# Reviewing a nanobody against a DUF86 domain-containing protein

The target, a DUF86 domain-containing protein from Sphingomonadaceae: MGRPLTDLDLRLAAELDHARDMLVMMGDELSTDFAVVSRHGLSLQAIDIVGQMLGHIANVVRSEDRPHAVEQIGMCDLKAKLSRAA

The starting nanobody: QVQLQESGGGLVQAGGSLRVSCAASGRDIGDLVVAWFRQAPGKEREFLAAMFGLGFRVYGDSVRGRFTISRDYAKNSVDLQLDGLRPEDTAVYYCAADDSDNAKIFNEDSDYWGQGTQVTVSS

The site is largely helical, taking in the target's Arg20 to Gln52 region and a patch around its loop residue Gly74. The nanobody initially engages it mainly through CDR2. Numbering is sequential along each chain, without an antibody scheme. All structures are modeled, so every binding effect is a prediction rather than a measurement. Each variant is built on and compared with the reference, the best design so far.

## Phe56Pro + Ala103Ser

In CDR2, Phe56 lies against the target's Leu23, Val24, Gly27, Leu44, Ile47 and Asp48, while Ala103 in CDR3 grazes target Gln45. If both substitutions are made, the target is predicted to find the nanobody a far looser partner. No reliable pose emerges. Proline may remove too much nonpolar surface and distort the loop, though serine's share is unknown.

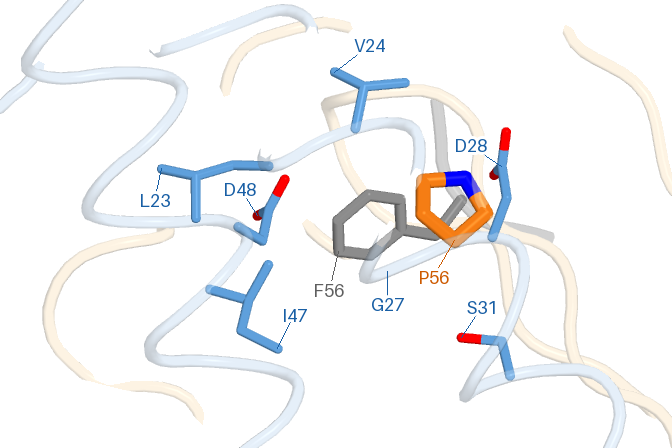
Phe56Pro near target Leu23, Val24 and Ile47, with the old side chain gray, the new one orange and target residues blue. The close-ups each come from a single predicted structure, whose polar contacts are dashed; the text goes by what most predictions agree on, which may be fewer bonds.

## Gly53Val + Ile105Leu

Gly53 in CDR2 makes a backbone hydrogen bond to target Asp48; Ile105 in CDR3 has no lasting contact. These substitutions yield a tighter predicted binder, which becomes the reference. Val53 keeps the bond and adds packing against target Gln52, while Leu105 stays uninvolved. Filling space beside the glycine is the likelier explanation, although neither change is tested alone.

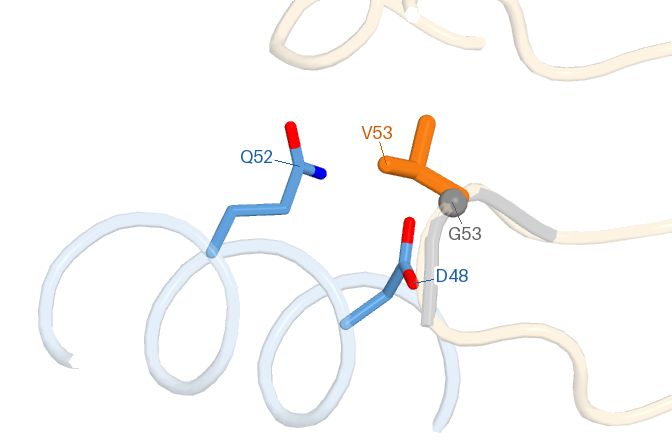
Gly53Val beside target Asp48 and Gln52.

## Phe52Asn + Val58Thr

Within CDR2, Phe52 rests on the target's Gln45 and Asp48, and Val58 on its Ser31 and Val37. Introducing the pair sharply lowers predicted affinity. The model cannot place the nanobody confidently. Both substitutions put polar groups where nonpolar ones packed, probably making burial more costly.

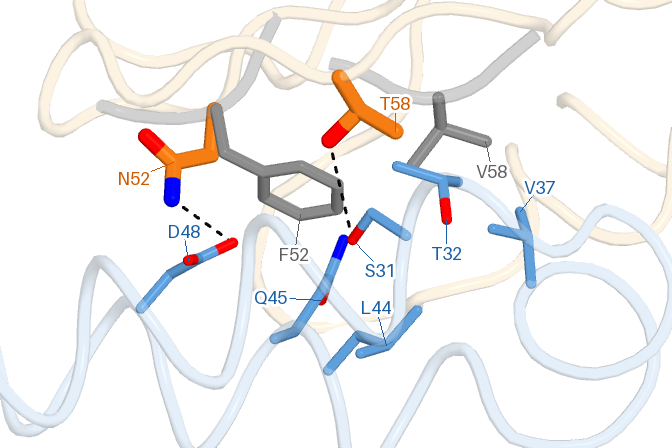
Phe52Asn + Val58Thr with target Ser31, Val37, Gln45 and Asp48.

## Val53Leu + Leu54Thr

Val53 touches target Gln52, and its CDR2 neighbor Leu54 covers target Val24, Asp48, Gly51 and Gln52. Both backbones bond to Asp48. Swap in leucine and threonine, and the nanobody ends up a weaker binder in the prediction.

Leu53 extends to target Asp48 and Ile49, and Thr54 adds a hydrogen bond to Asp48. The binder's Asp31 settles on target Gly74, but its Ser100 loses a bond to Gln52. Crowding at 53 or reduced nonpolar bulk at 54 may outweigh the added contacts.

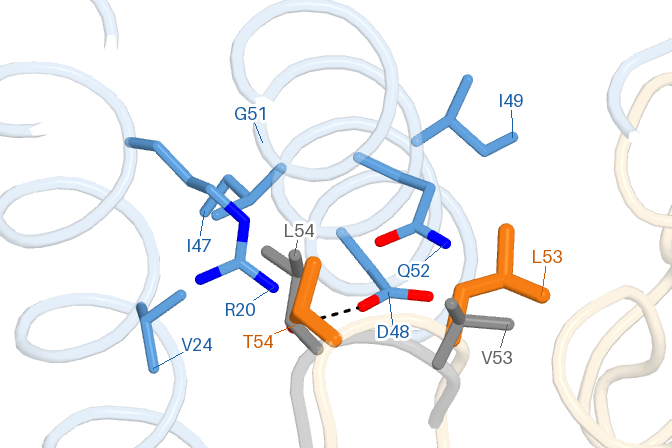
Val53Leu + Leu54Thr among target Val24, Asp48, Ile49 and Gln52.

## Phe52Leu + Phe106His

Phe52 contacts target Gln45 and Asp48, and Phe106 in CDR3 leans on target Gly41. With both replaced, the target is expected to find the nanobody an essentially unchanged partner, so the reference stays.

Leu52 keeps those neighbors and adds target Leu44, suggesting that an aliphatic side chain can serve here. His106 disengages. Elsewhere, the binder's Tyr59 gains packing and a backbone bond with target Val37, while Leu54 and Phe56 shed some contacts, so gains and losses may cancel.

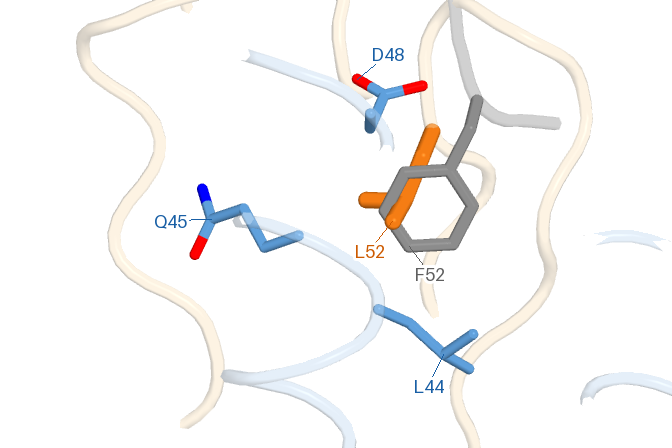
Phe52Leu against target Leu44, Gln45 and Asp48.

## Val33His + Phe52His

Val33 in CDR1 only brushes target Asp48, which Phe52 covers along with Gln45. The histidine pair yields a far looser predicted binder, with no dependable pose. Histidine retains a ring at 52 but is more polar, and either imidazole may be hard to accommodate.

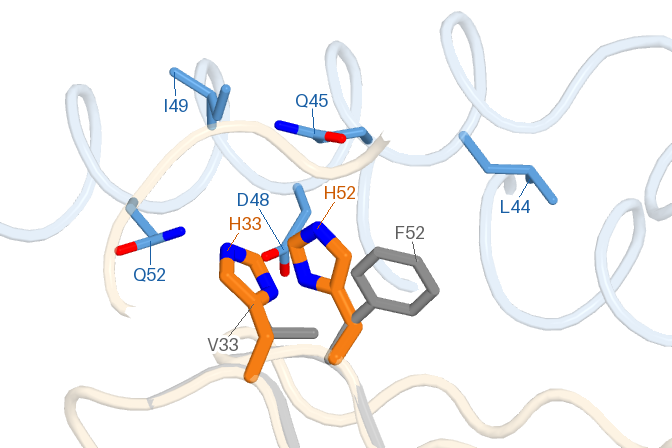
Val33His + Phe52His near target Gln45 and Asp48, with the variant laid onto the reference pose.

## Asp31Asn + Leu54Phe

Asp31 in CDR1 skims target Gly74; Leu54 sits among target Val24, Asp48, Gly51 and Gln52. Introducing these substitutions greatly lowers computed affinity, and the pose becomes uncertain. A rigid ring may not fit leucine's space beside the helix, although removing Asp31's charge could also matter.

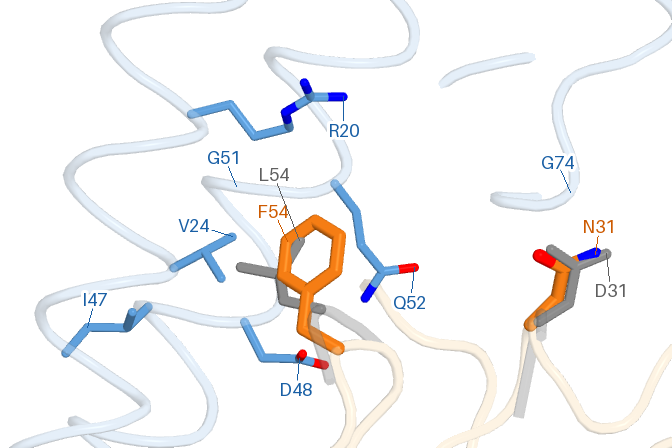
Asp31Asn + Leu54Phe with target Val24, Asp48, Gln52 and Gly74.

## Phe52Arg + Asp101Tyr

Phe52 packs against target Gln45 and Asp48, while Asp101 in CDR3 lies near the like-charged target Asp77. Swap in arginine and tyrosine, and the modeled binder ends up much weaker, without a credible pose. Any relief of repulsion seems outweighed by burying a charge at 52 or adding bulk at 101.

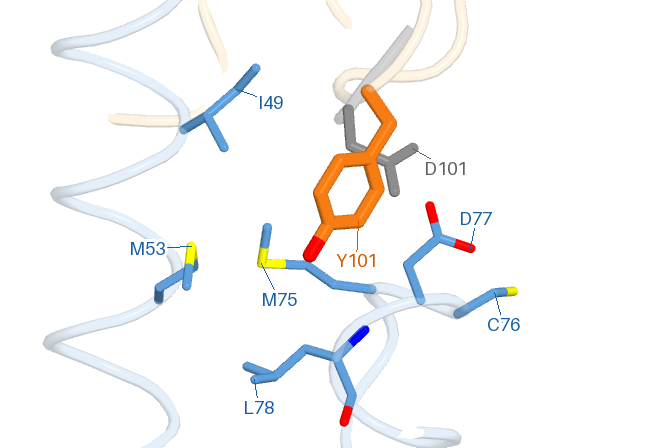
Asp101Tyr near target Ile49, Cys76 and Asp77.

## Asp31Lys + Arg57Pro

Asp31 lightly touches target Gly74, and Arg57 in CDR2 bonds through its backbone to target Ser31. If these substitutions are engineered in, the target is predicted to find the nanobody a looser partner. Lys31 makes no persistent contact, and Pro57 keeps the bond. These small differences do not explain the decline.

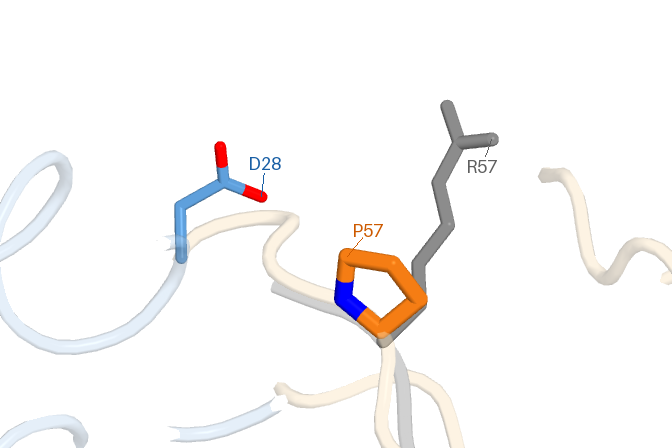
Arg57Pro beside target Asp28.

## Leu54Ile + Ser100Thr

Leu54 covers target Val24, Asp48, Gly51 and Gln52, and Ser100 in CDR3 hydrogen-bonds to Gln52. The pair yields a predicted binder about equivalent to the reference and is not carried forward.

Ile54 preserves leucine's contacts and reaches target Leu23, consistent with their similar size and chemistry. Thr100 trades hydrogen bonding for packing on Gln52, while framework Arg64 engages target Ser31 and Thr32.

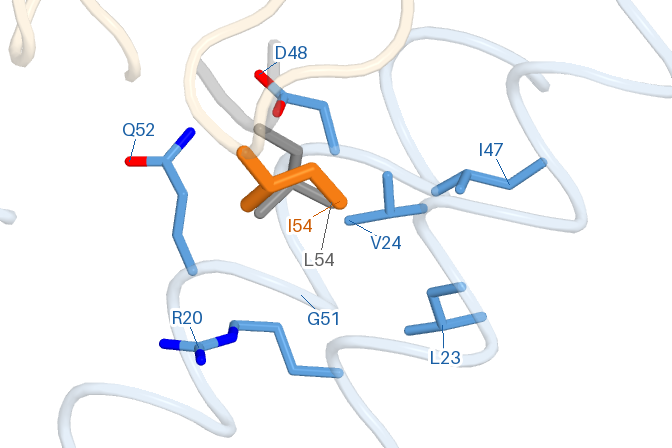
Leu54Ile among target Leu23, Val24, Asp48 and Gln52.

## Phe52Gln + Phe56Tyr

Phe52 meets target Gln45 and Asp48; Phe56 now spans target Gly27, Asp28, Leu44, Ile47 and Asp48. Introducing both substitutions steeply lowers expected affinity and leaves no trustworthy pose. Glutamine fits the pattern of unfavorable polar replacements at 52, so this says little about tyrosine at 56.

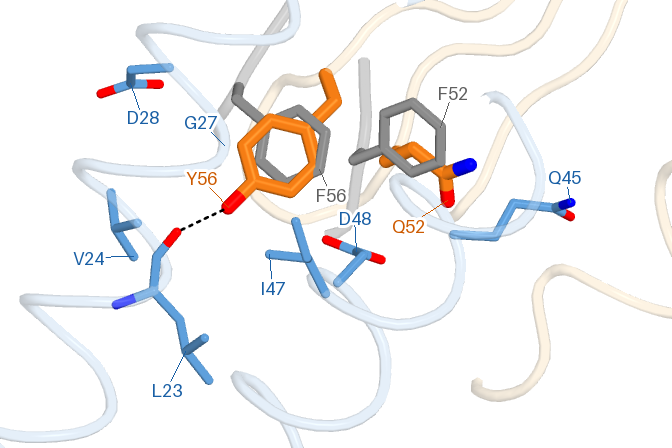
Phe52Gln + Phe56Tyr with target Gly27, Gln45, Ile47 and Asp48.

## Phe52Lys + Val53Leu

These adjacent residues cover target Gln45, Asp48 and Gln52, with Val53's backbone bonded to Asp48. Swap in lysine and leucine, and the nanobody is predicted to end up far weaker. Its placement is unresolved. A nearby aspartate apparently does not make a positive charge a substitute for phenylalanine's packing, and Leu53 may add crowding.

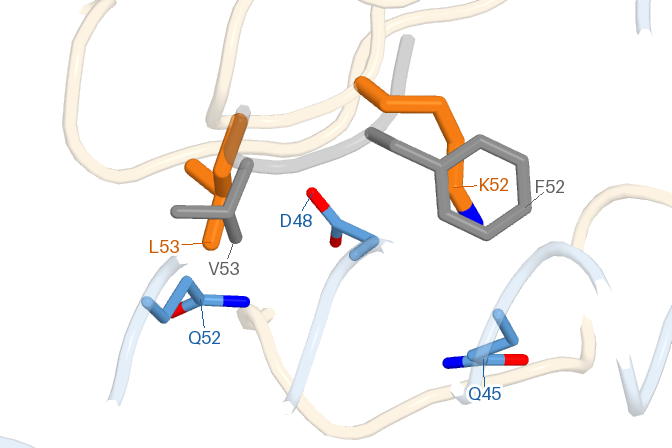
Phe52Lys + Val53Leu beside target Gln45, Asp48 and Gln52.

## Val33Pro + Leu54Phe + Gly55Leu

Val33 grazes target Asp48, Leu54 both packs against it and bonds to it, and Gly55 in CDR2 has no regular partner. If all three change, the target is expected to find the nanobody a much looser partner. No convincing pose forms. Phe54 is again suspect, but adding proline and removing glycine could also strain the backbone.

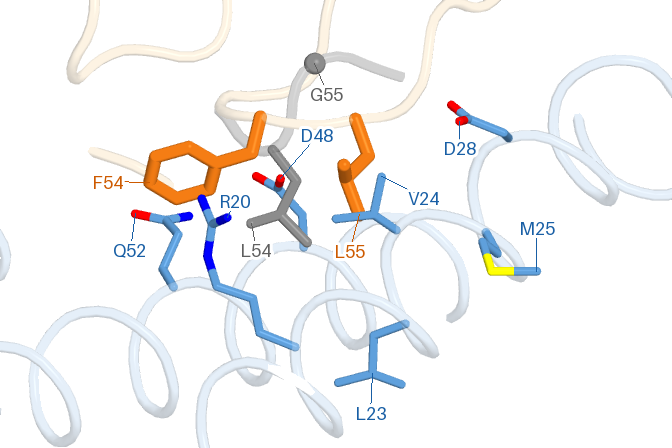
Leu54Phe + Gly55Leu near target Val24, Asp28 and Asp48, with the variant superimposed on the reference pose.

## Gly55Ser + Ser100Thr + Phe106Leu

Gly55 is free of the target, Ser100 bonds to its Gln52, and Phe106 rests on its Gly41. Applied together, the substitutions yield a looser modeled binder.

Ser55 remains free, Leu106 keeps Gly41, Thr100 loses contact, and the binder's Arg64 picks up target Phe34. Thr100 also appeared in a neutral variant, so lost glycine flexibility or the smaller residue at 106 may contribute.

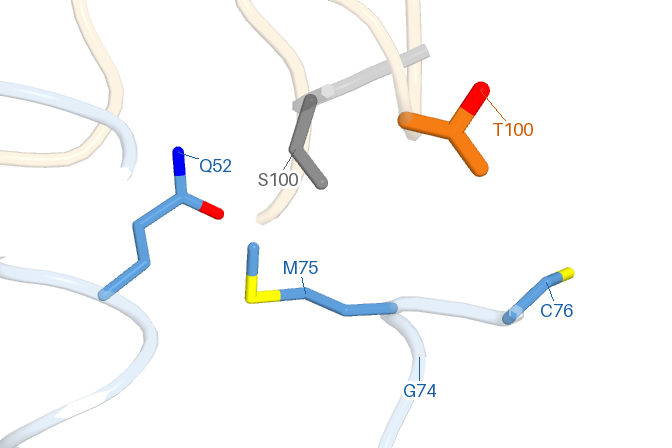
Ser100Thr near target Gln52, Gly74 and Cys76.

## Leu54Lys + Asp101His

Leu54 lies between target Val24 and the Asp48 to Gln52 stretch, while Asp101 faces target Asp77. Introducing lysine and histidine lowers predicted affinity drastically, with no reliable pose. Burying a charge in leucine's place is a plausible cause, though histidine's effect cannot be separated.

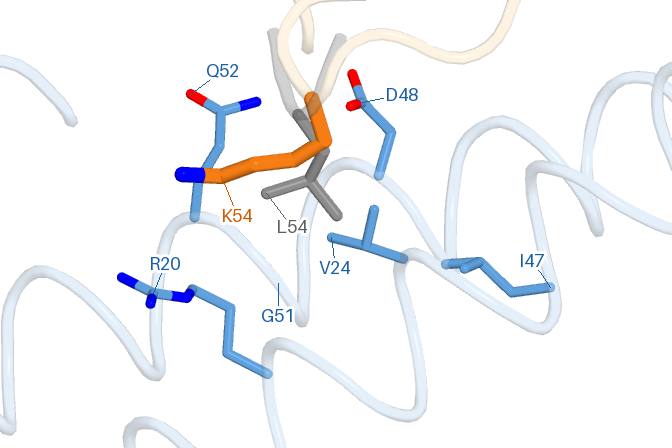
Leu54Lys among target Val24, Asp48, Gly51 and Gln52.

## Asp101Gly + Ala103Pro + Lys104Arg

In CDR3, Asp101 is close to target Asp77, Ala103 makes a backbone bond to target Gln45, and Lys104 has no steady partner. Swap in all three, and the nanobody ends up a stronger predicted binder and the new reference.

Gly101 brushes target Ile49 and Asp77, Pro103 packs against target Leu42, Gln45 and Ile49, and Arg104's backbone now bonds to Gln45. The binder's Arg27 and Asp31 engage target Gly74, and Arg64 meets target Phe34, although Ser100 loses its bond to Gln52. Less repulsion and a better-seated loop probably help, but the credit belongs to the set.

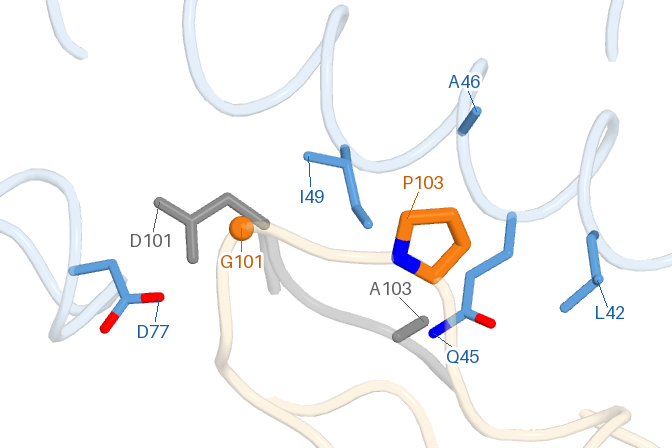
Asp101Gly + Ala103Pro near target Leu42, Gln45, Ile49 and Asp77, with the old binder laid onto the new pose.

## Val33Ile + Phe56Trp

Val33 skims target Gln45, Asp48 and Gln52; Phe56 covers target Gly27, Asp28, Ser31, Ile47 and Asp48. If both are enlarged in this way, the target is predicted to find the nanobody a tighter partner, and this variant becomes the reference.

Ile33 packs on Gln45. Trp56 keeps phenylalanine's contacts, adds target Val24 and hydrogen-bonds to Asp28. The indole seems suited to a broad patch with an acidic edge, though isoleucine may share the gain.

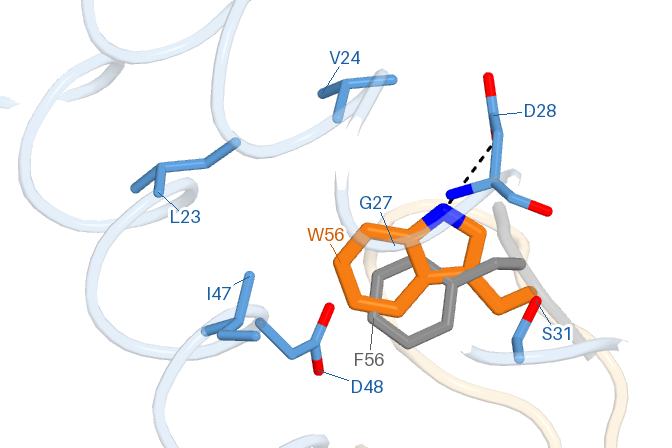
Phe56Trp against target Val24, Gly27, Asp28 and Ile47.

## Asp31Asn + Val53Tyr

Asp31 now rests on target Gly74, while Val53 touches target Gln52 and bonds to Asp48. This pair yields a far looser predicted binder, leaving the reference in place.

Asn31 keeps Gly74, and Tyr53 spreads onto target Asp48 and Ile49, as leucine did. The binder's Trp56 gains target Leu44 while Val58 loses target Ser31, hinting that bulk shifts CDR2. However, both Asn31 variants fare badly, so it too remains suspect.

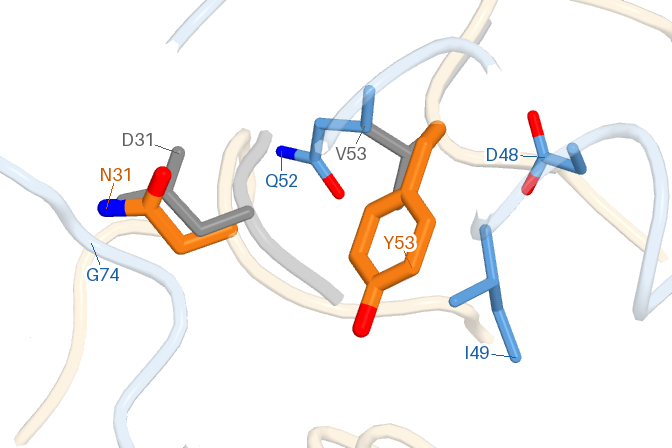
Asp31Asn + Val53Tyr with target Asp48, Ile49, Gln52 and Gly74.

## The final design

The best design overall carries Val33Ile + Gly53Val + Phe56Trp + Asp101Gly + Ala103Pro + Lys104Arg + Ile105Leu. It is predicted to bind far better than the starting nanobody, with a confidently modeled interface.

Its sequence: QVQLQESGGGLVQAGGSLRVSCAASGRDIGDLIVAWFRQAPGKEREFLAAMFVLGWRVYGDSVRGRFTISRDYAKNSVDLQLDGLRPEDTAVYYCAADDSGNPRLFNEDSDYWGQGTQVTVSS

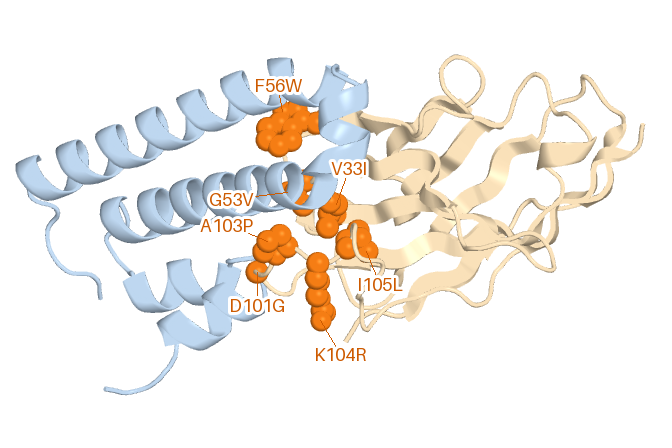
The final complex, with the target pale blue, the binder pale orange and side chains that differ from the start as orange spheres.

## What this target wants

The predictions favor a largely nonpolar CDR2 whose backbone at 53 and 54 bonds to target Asp48. Binder position 52 suits phenylalanine, or possibly leucine; 53 suits a compact valine; and 54 suits leucine or isoleucine. At 56 they favor tryptophan, covering target Gly27 and Ile47 and bonding to Asp28, with Val58 packing nearby.

Target Gln45 is the other anchor, met by the binder's Ile33 and Pro103 and by hydrogen bonds from Asp98 and the backbones of Arg104 and Leu105. The favored CDR3 has glycine at 101, removing an acid from beside target Asp77.

The predictions argue against polar or charged residues at 52, anything larger than valine at 53, phenylalanine, lysine or threonine at 54, and proline at 56 or 57. Replacing Asp31 also never accompanies a gain. Every substitution comes with others, so these preferences are inferences, firmest where they recur. Extra contacts alone do not ensure tighter predicted binding.